The target is the SpoIVB peptidase S55 domain-containing protein from Eubacteriales.

Target sequence: MFGTANPRFLSRVKNPAIPIGYRQDVKKGRACIRSSVSGELKDYEIEIQKIDHSSNRHNKDMVIRVTDPELLSLTGGIVQGMSGSPIIQNGKLIGAVTHVFIQDSTRGYGILVENMLGH

Starting minibinder sequence: SLREKIIKLLEKAVEKARREPERYPEEERKTLESVLEKVKRGEEPTVIIMPLFEGYGEYPITVEEGGEYVIAFVSEKGELLNAFRAYREAQ

The predicted pose of the binder on its target:
Amino acid sequence: MFGTANPRFLSRVKNPAIPIGYRQDVKKGRACIRSSVSGELKDYEIEIQKIDHSSNRHNKDMVIRVTDPELLSLTGGIVQGMSGSPIIQNGKLIGAVTHVFIQDSTRGYGILVENMLGH
Amino acid sequence: SLREKIIKLLEKAVEKARREPERYPEEERKTLESVLEKVKRGEEPTVIIMPLFEGYGEYPITVEEGGEYVIAFVSEKGELLNAFRAYREAQ
Repeated sequence: MFGTANPRFLSRVKNPAIPIGYRQDVKKGRACIRSSVSGELKDYEIEIQKIDHSSNRHNKDMVIRVTDPELLSLTGGIVQGMSGSPIIQNGKLIGAVTHVFIQDSTRGYGILVENMLGH
Repeated sequence: SLREKIIKLLEKAVEKARREPERYPEEERKTLESVLEKVKRGEEPTVIIMPLFEGYGEYPITVEEGGEYVIAFVSEKGELLNAFRAYREAQ
């Protein structure tokens, strides 16, 4: 429901802006995703398991795993409605969720913020 | 051009809102139409192309506005999946 066929583009951009993290500060380990999948905007704990800093143009820069118990209970992991959810580490935007693993919905891919912004 | 891509995104969203008035209040449709008109005129904001355009159906489109970025993820079918704002901290 959310994100599909919904013309509320402007209402979603009224949320507070997220400070962008520096490339050198992105680390494996604890992070969160910010999602309204529950009906309200919340941060859910994840683990960044792998980071590929290559300069090629792809949207699978990170491997992430959902660790938040509330999110696991609610959805079982990453669901399609969570595409584009910001990935936040130490209070900074470092990327966004792009894909869920077919055989393990608790894991997926993310794009690094450096590949989300122009030039 | 990036303006053309953003315009196509906005046009698809406006068309959807027009087709489904019971799901999309008229006020939100009019707001979206106002943004579309501003982008068409090139007034503001500065628009930045994300490098994932030719990939899968989930790629961000980033628009810079007033020192901030608006980042939108759009499917290959033109459906808005998510959007949020971001900014660079000084130093």

All structures and binding effects described here come from computation, and none has been measured.

The first mutant carries Y87W, in strand 4 of the binder. The starting design, which serves as the reference, cannot be placed reliably on the target, so Y87 has no assignable partners. The predicted effect is negative. The placement stays uncertain with the larger ring, and no contact explains the loss.

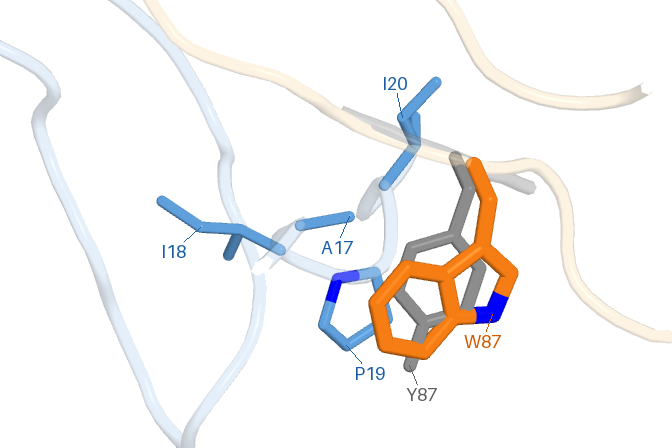
Y87W is shown near target A17, I18, P19 and I20, with the old side chain gray, the new one orange and target residues blue. Dashes in these pictures mark polar contacts in a single prediction; a bond that most other predictions lack is treated as absent in the text.

A17R, in binder helix 1, is paired with Y24E, in a loop; neither original residue has a known contact. The mutant scores level with the reference, which is retained. Adding these opposite charges leaves the binding mode unresolved.

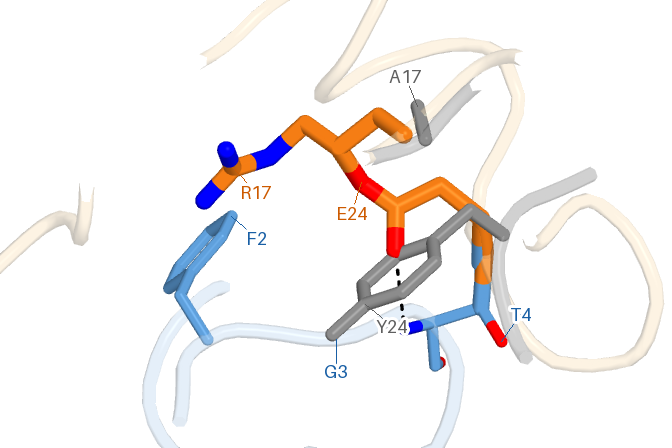
Y24E and A17R appear with target F2, G3 and T4, the old binder overlaid on the new pose.

F73M and F84W replace phenylalanines in binder strands 3 and 4, both without established partners. Together they score below the reference. The flexible methionine and bulky tryptophan yield no dependable pose, and their effects cannot be separated.

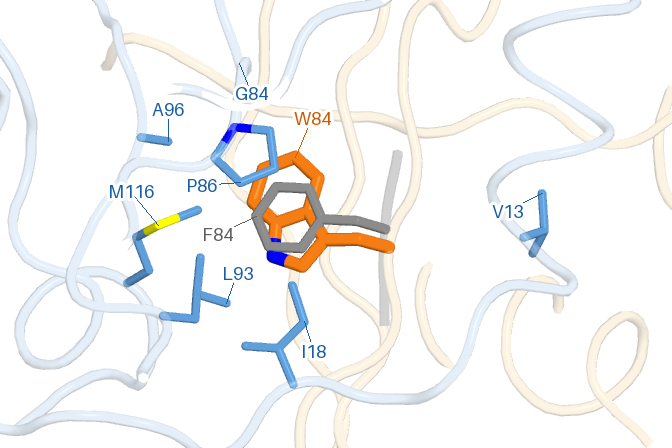
F84W is drawn with target V13, I18, G84, P86, L93, A96 and M116.

I49V removes one carbon from a strand 1 side chain whose contacts are undefined. The predicted effect is neutral, and the mutation is not kept. V49 lies against target Q80 in the model, but this brings no evident advantage.

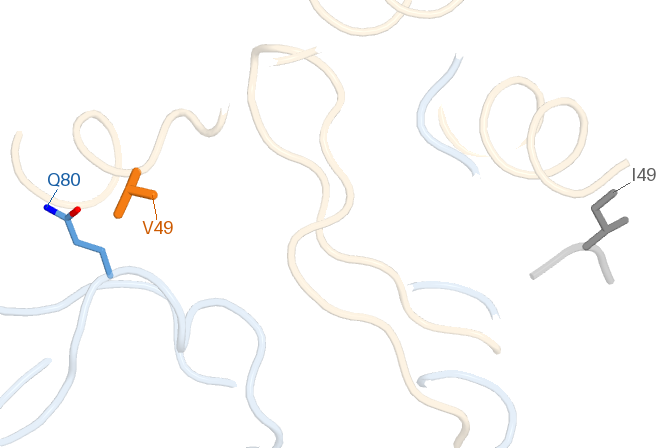
I49V is seen beside target Q80, with the old binder superimposed on the new pose.

Y69E and F73V both remove aromatic rings from binder strand 3, again at positions with no reliable contacts. The predicted effect is negative. Losing nonpolar surface may be costly, though the mutant offers no settled interface on which to check this.

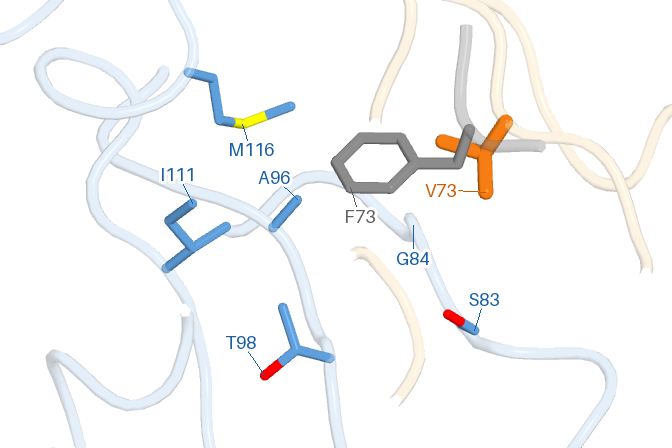
F73V is shown among target S83, G84, A96, T98, I111 and M116.

In binder strand 4, F84K and Y87V exchange two rings of unknown placement for a charged chain and a small branched one. This mutant falls below the reference. Its position on the target is also uncertain, leaving the cause open.

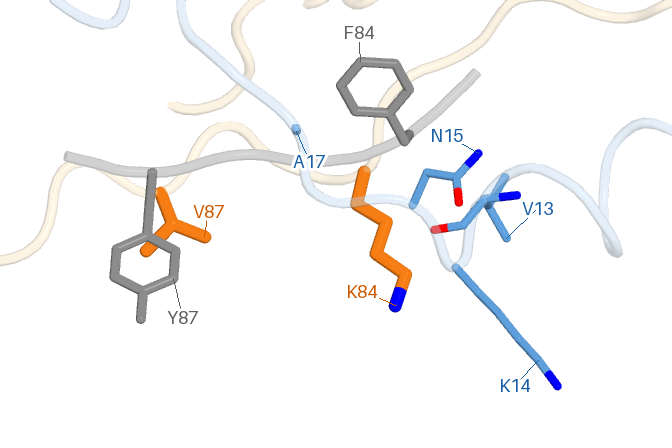
F84K and Y87V appear with target V13, K14, N15 and A17, the old binder overlaid on the new pose.

Y56F deletes a hydroxyl in binder strand 2, and I71V shortens a side chain in strand 3. Neither site has defined partners. The pair scores about the same as the reference and is set aside; these conservative changes do not settle the pose.

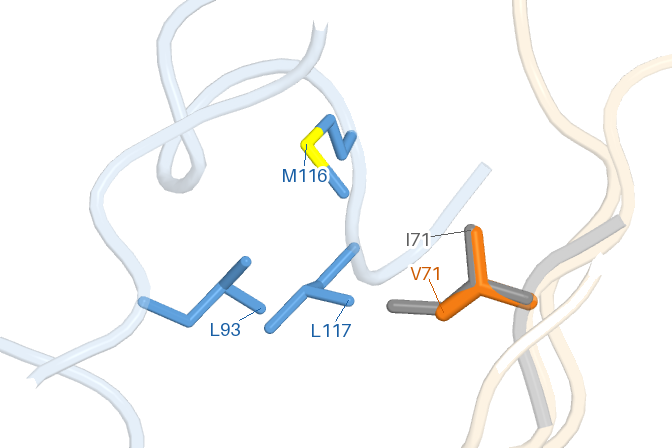
I71V is drawn near target L93, M116 and L117.

A72T in binder strand 3 accompanies F84R in strand 4, with the contacts of both old residues still undetermined. The predicted effect is negative, and no trustworthy pose emerges. Each mutant so far that replaces binder F84 has scored lower, although always with a second mutation present.

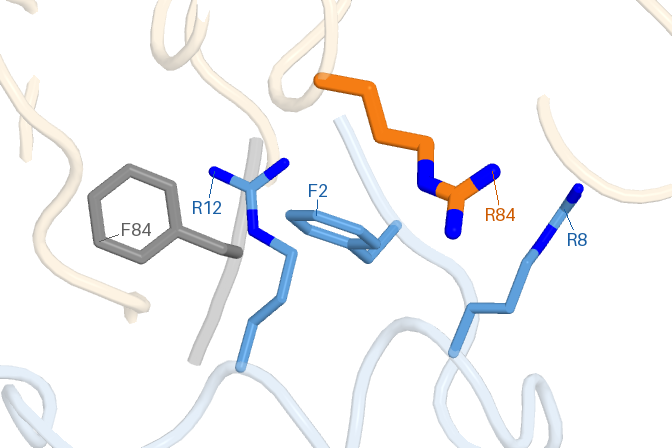
F84R is shown with target F2, R8 and R12, the old binder superimposed on the new pose.

M50E puts a carboxylate in binder strand 1, in place of a methionine with no assignable contact. The predicted effect is large and positive, and this mutant becomes the reference. The binder now has a defined position, with E50 forming a salt bridge to target R57 and resting against target N59. A negative charge probably suits this basic stretch of the target and helps favor one orientation.

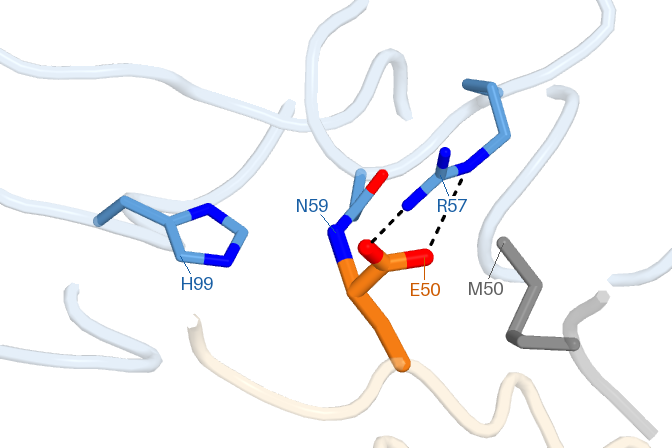
M50E appears with target R57, N59 and H99, the old binder overlaid on the new pose.

R85I and A86I alter neighbors in binder strand 4. R85 touches target A17 and makes a backbone-to-backbone hydrogen bond with target I18, while A86 meets target I20. The mutant scores far below the reference. The defined pose is lost, perhaps because branched side chains crowd a strand that must lie close to the target backbone. Either mutation could be responsible.

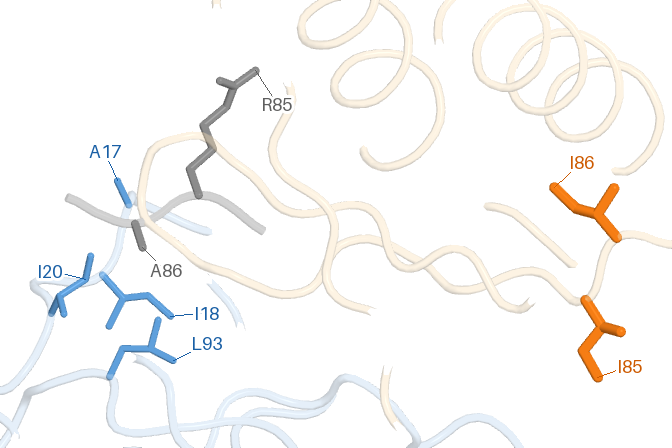
R85I and A86I are drawn with target A17, I18, I20 and L93, the mutant superimposed on the earlier design's pose.

P25L changes a binder loop proline that only grazes target S36. The predicted effect is strongly negative. L25 makes just a marginal contact with target V13, while binder Y56 comes to rest on target Q80. In this sequence the leucine may give up proline's rigidity without finding enough packing in return.

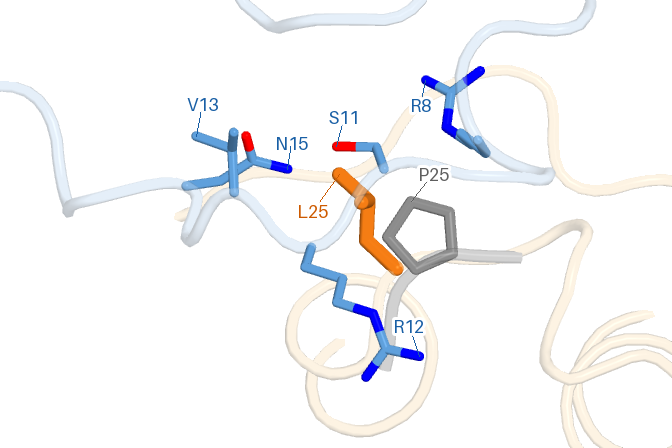
P25L is shown with target R8, S11, R12, V13 and N15, the old binder overlaid on the new pose.

S34E changes a residue of binder helix 2 with no persistent target contact, and E58M replaces a strand 2 glutamate hydrogen-bonded to target S83. The mutant scores above the reference and takes its place. E34 also makes no lasting contact, whereas M58 lies against target T98. Binder I48 shifts from target I111 to N115, and binder I71 reaches target M116. Methionine may fit this largely uncharged surface better than a carboxylate, which is costly to bury, but a contribution from S34E is not excluded.

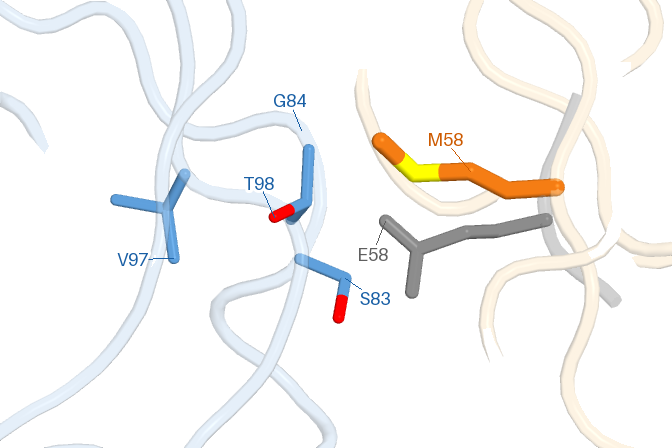
E58M is seen with target S83, G84, V97 and T98.

P25L is now combined with P60I on this updated reference. Binder P25 brushes target S36, and P60, in strand 2, has no stable partner. The predicted effect is positive, and both mutations are carried forward. L25 nestles against target V13, S36 and L41, and I60 meets target M116. Binder E28 gains a hydrogen bond to target S36 and binder E50 reaches target I111, although binder T62 loses its bond to the target M116 backbone. Added hydrophobic packing is a plausible reason for the gain. Since P25L alone was harmful earlier, its effect may depend on the surrounding sequence, or P60I may outweigh its cost.

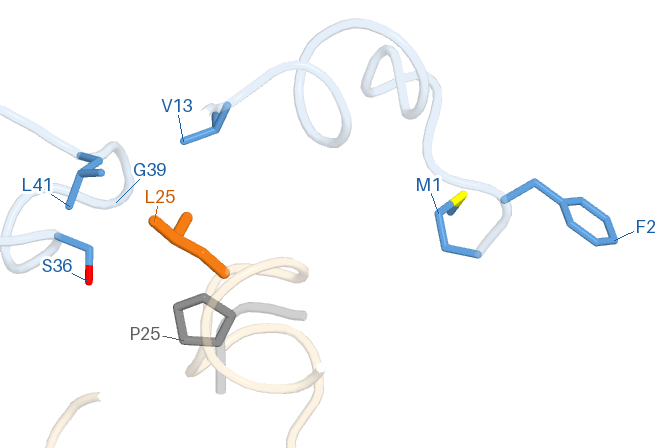
P25L is drawn with target M1, F2, V13, S36, G39 and L41.

P51T replaces a proline in binder strand 1 that leans on target N59 and hydrogen-bonds to it through the backbone. The predicted effect is neutral, so the reference stands. T51 keeps the hydrogen bond but loses the packing, and the contacts from binder E28 to target S36 and binder I48 to target G118 disappear. The proline ring seems dispensable, as fits a bond made by the main chain.

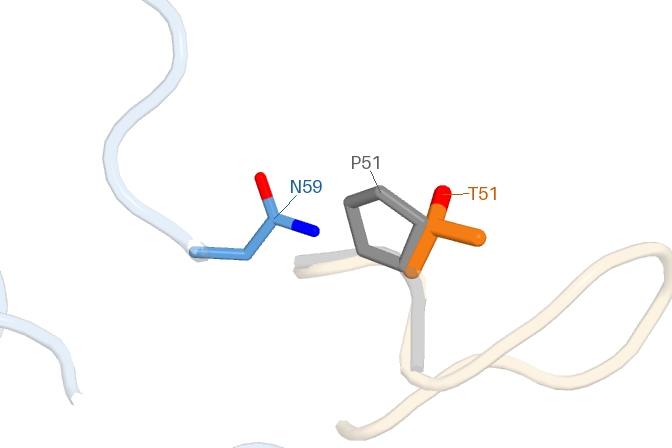
P51T is shown beside target N59.

E27K and L52K introduce two lysines. E27, in binder helix 2, touches target K14 and N15 and hydrogen-bonds to the N15 backbone; L52, in strand 1, contacts target S83 and T98. The mutant scores below the reference. K27 retains only packing against N15, and K52 has no steady partner. Binder F53 gains a contact with target I102, while binder L25 and E28 both leave target S36. Repulsion from target K14 and the loss of leucine packing could each contribute.

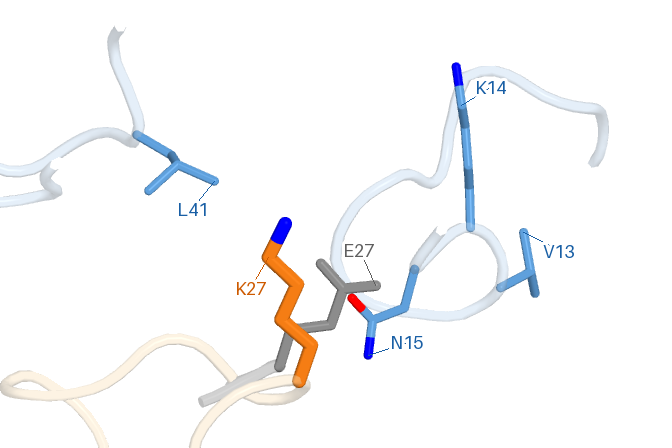
E27K appears with target V13, K14, N15 and L41.

E27R changes the same glutamate beside target K14 and N15, together with F84L, whose original ring sits against target I18, P86 and L93. Here the predicted effect is large and negative. R27 touches and hydrogen-bonds to N15 but no longer contacts K14, and L84 reaches only P86. Leucine probably underfills the hydrophobic site, while arginine again brings positive charge near a target lysine. Their shares of the loss are unknown.

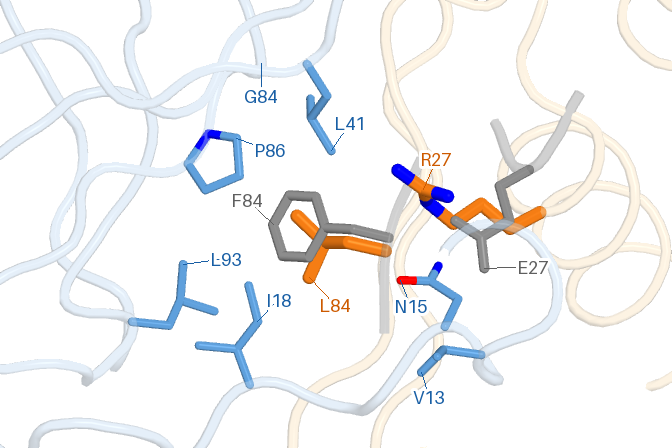
E27R and F84L are drawn with target V13, N15, I18, L41, G84, P86 and L93.

I48S and L52W both lie in binder strand 1, where I48 touches target G118 and L52 touches target S83 and T98. The mutant scores on a par with the reference and is not adopted. S48 only skims target I111 and N115. W52 rests on S83 and forms hydrogen bonds with it and the T98 backbone, while binder E50 loses target H58 and binder M58 loses target S83. Gains and losses may cancel, or both positions may tolerate these substitutions.

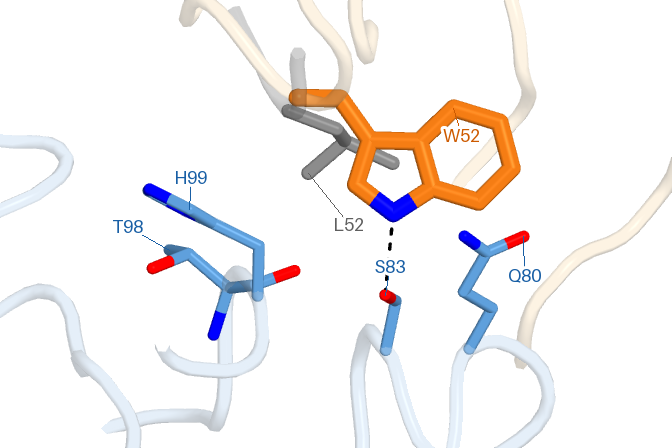
L52W is shown with target Q80, S83, T98 and H99.

The best design carries P25L, S34E, M50E, E58M and P60I. It scores far above the start, and its interface is predicted with confidence.

Its sequence is: SLREKIIKLLEKAVEKARREPERYLEEERKTLEEVLEKVKRGEEPTVIIEPLFEGYGMYIITVEEGGEYVIAFVSEKGELLNAFRAYREAQ

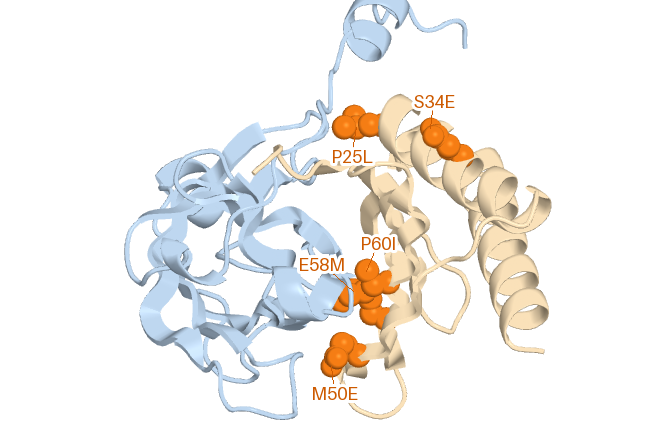
The whole final complex is shown with the target pale blue, the binder pale orange and side chains that differ from the start as orange spheres.

For this target, the predictions favor a binder strand lying along the loop from target A17 to I20, held by backbone hydrogen bonds from binder R85 and Y87. Beside it, they favor phenylalanine at binder position 84, covering target I18, P86 and L93. Nonpolar side chains form much of the remaining modelled interface: binder F73 meets target G84, A96 and M116, binder I60 meets M116, binder Y69 and I71 meet L117, and binder L52 and M58 meet S83 and T98. Binder L25 adds packing at target V13 and L41, though it appears acceptable only in some sequence contexts.

The clearest single preference is glutamate at binder position 50. Its initial salt bridge to target R57 is absent from the final model, where it contacts target H58, N59 and I111 and hydrogen-bonds to the N59 backbone. Glutamate also appears to suit binder position 27, beside target K14, and binder E89 pairs with target K92.

The predictions disfavor tryptophan at binder position 87. On the weaker evidence of double mutants, they also argue against positive charge at binder positions 27 and 52, isoleucines together at 85 and 86, and the tested replacements for binder F73 and F84.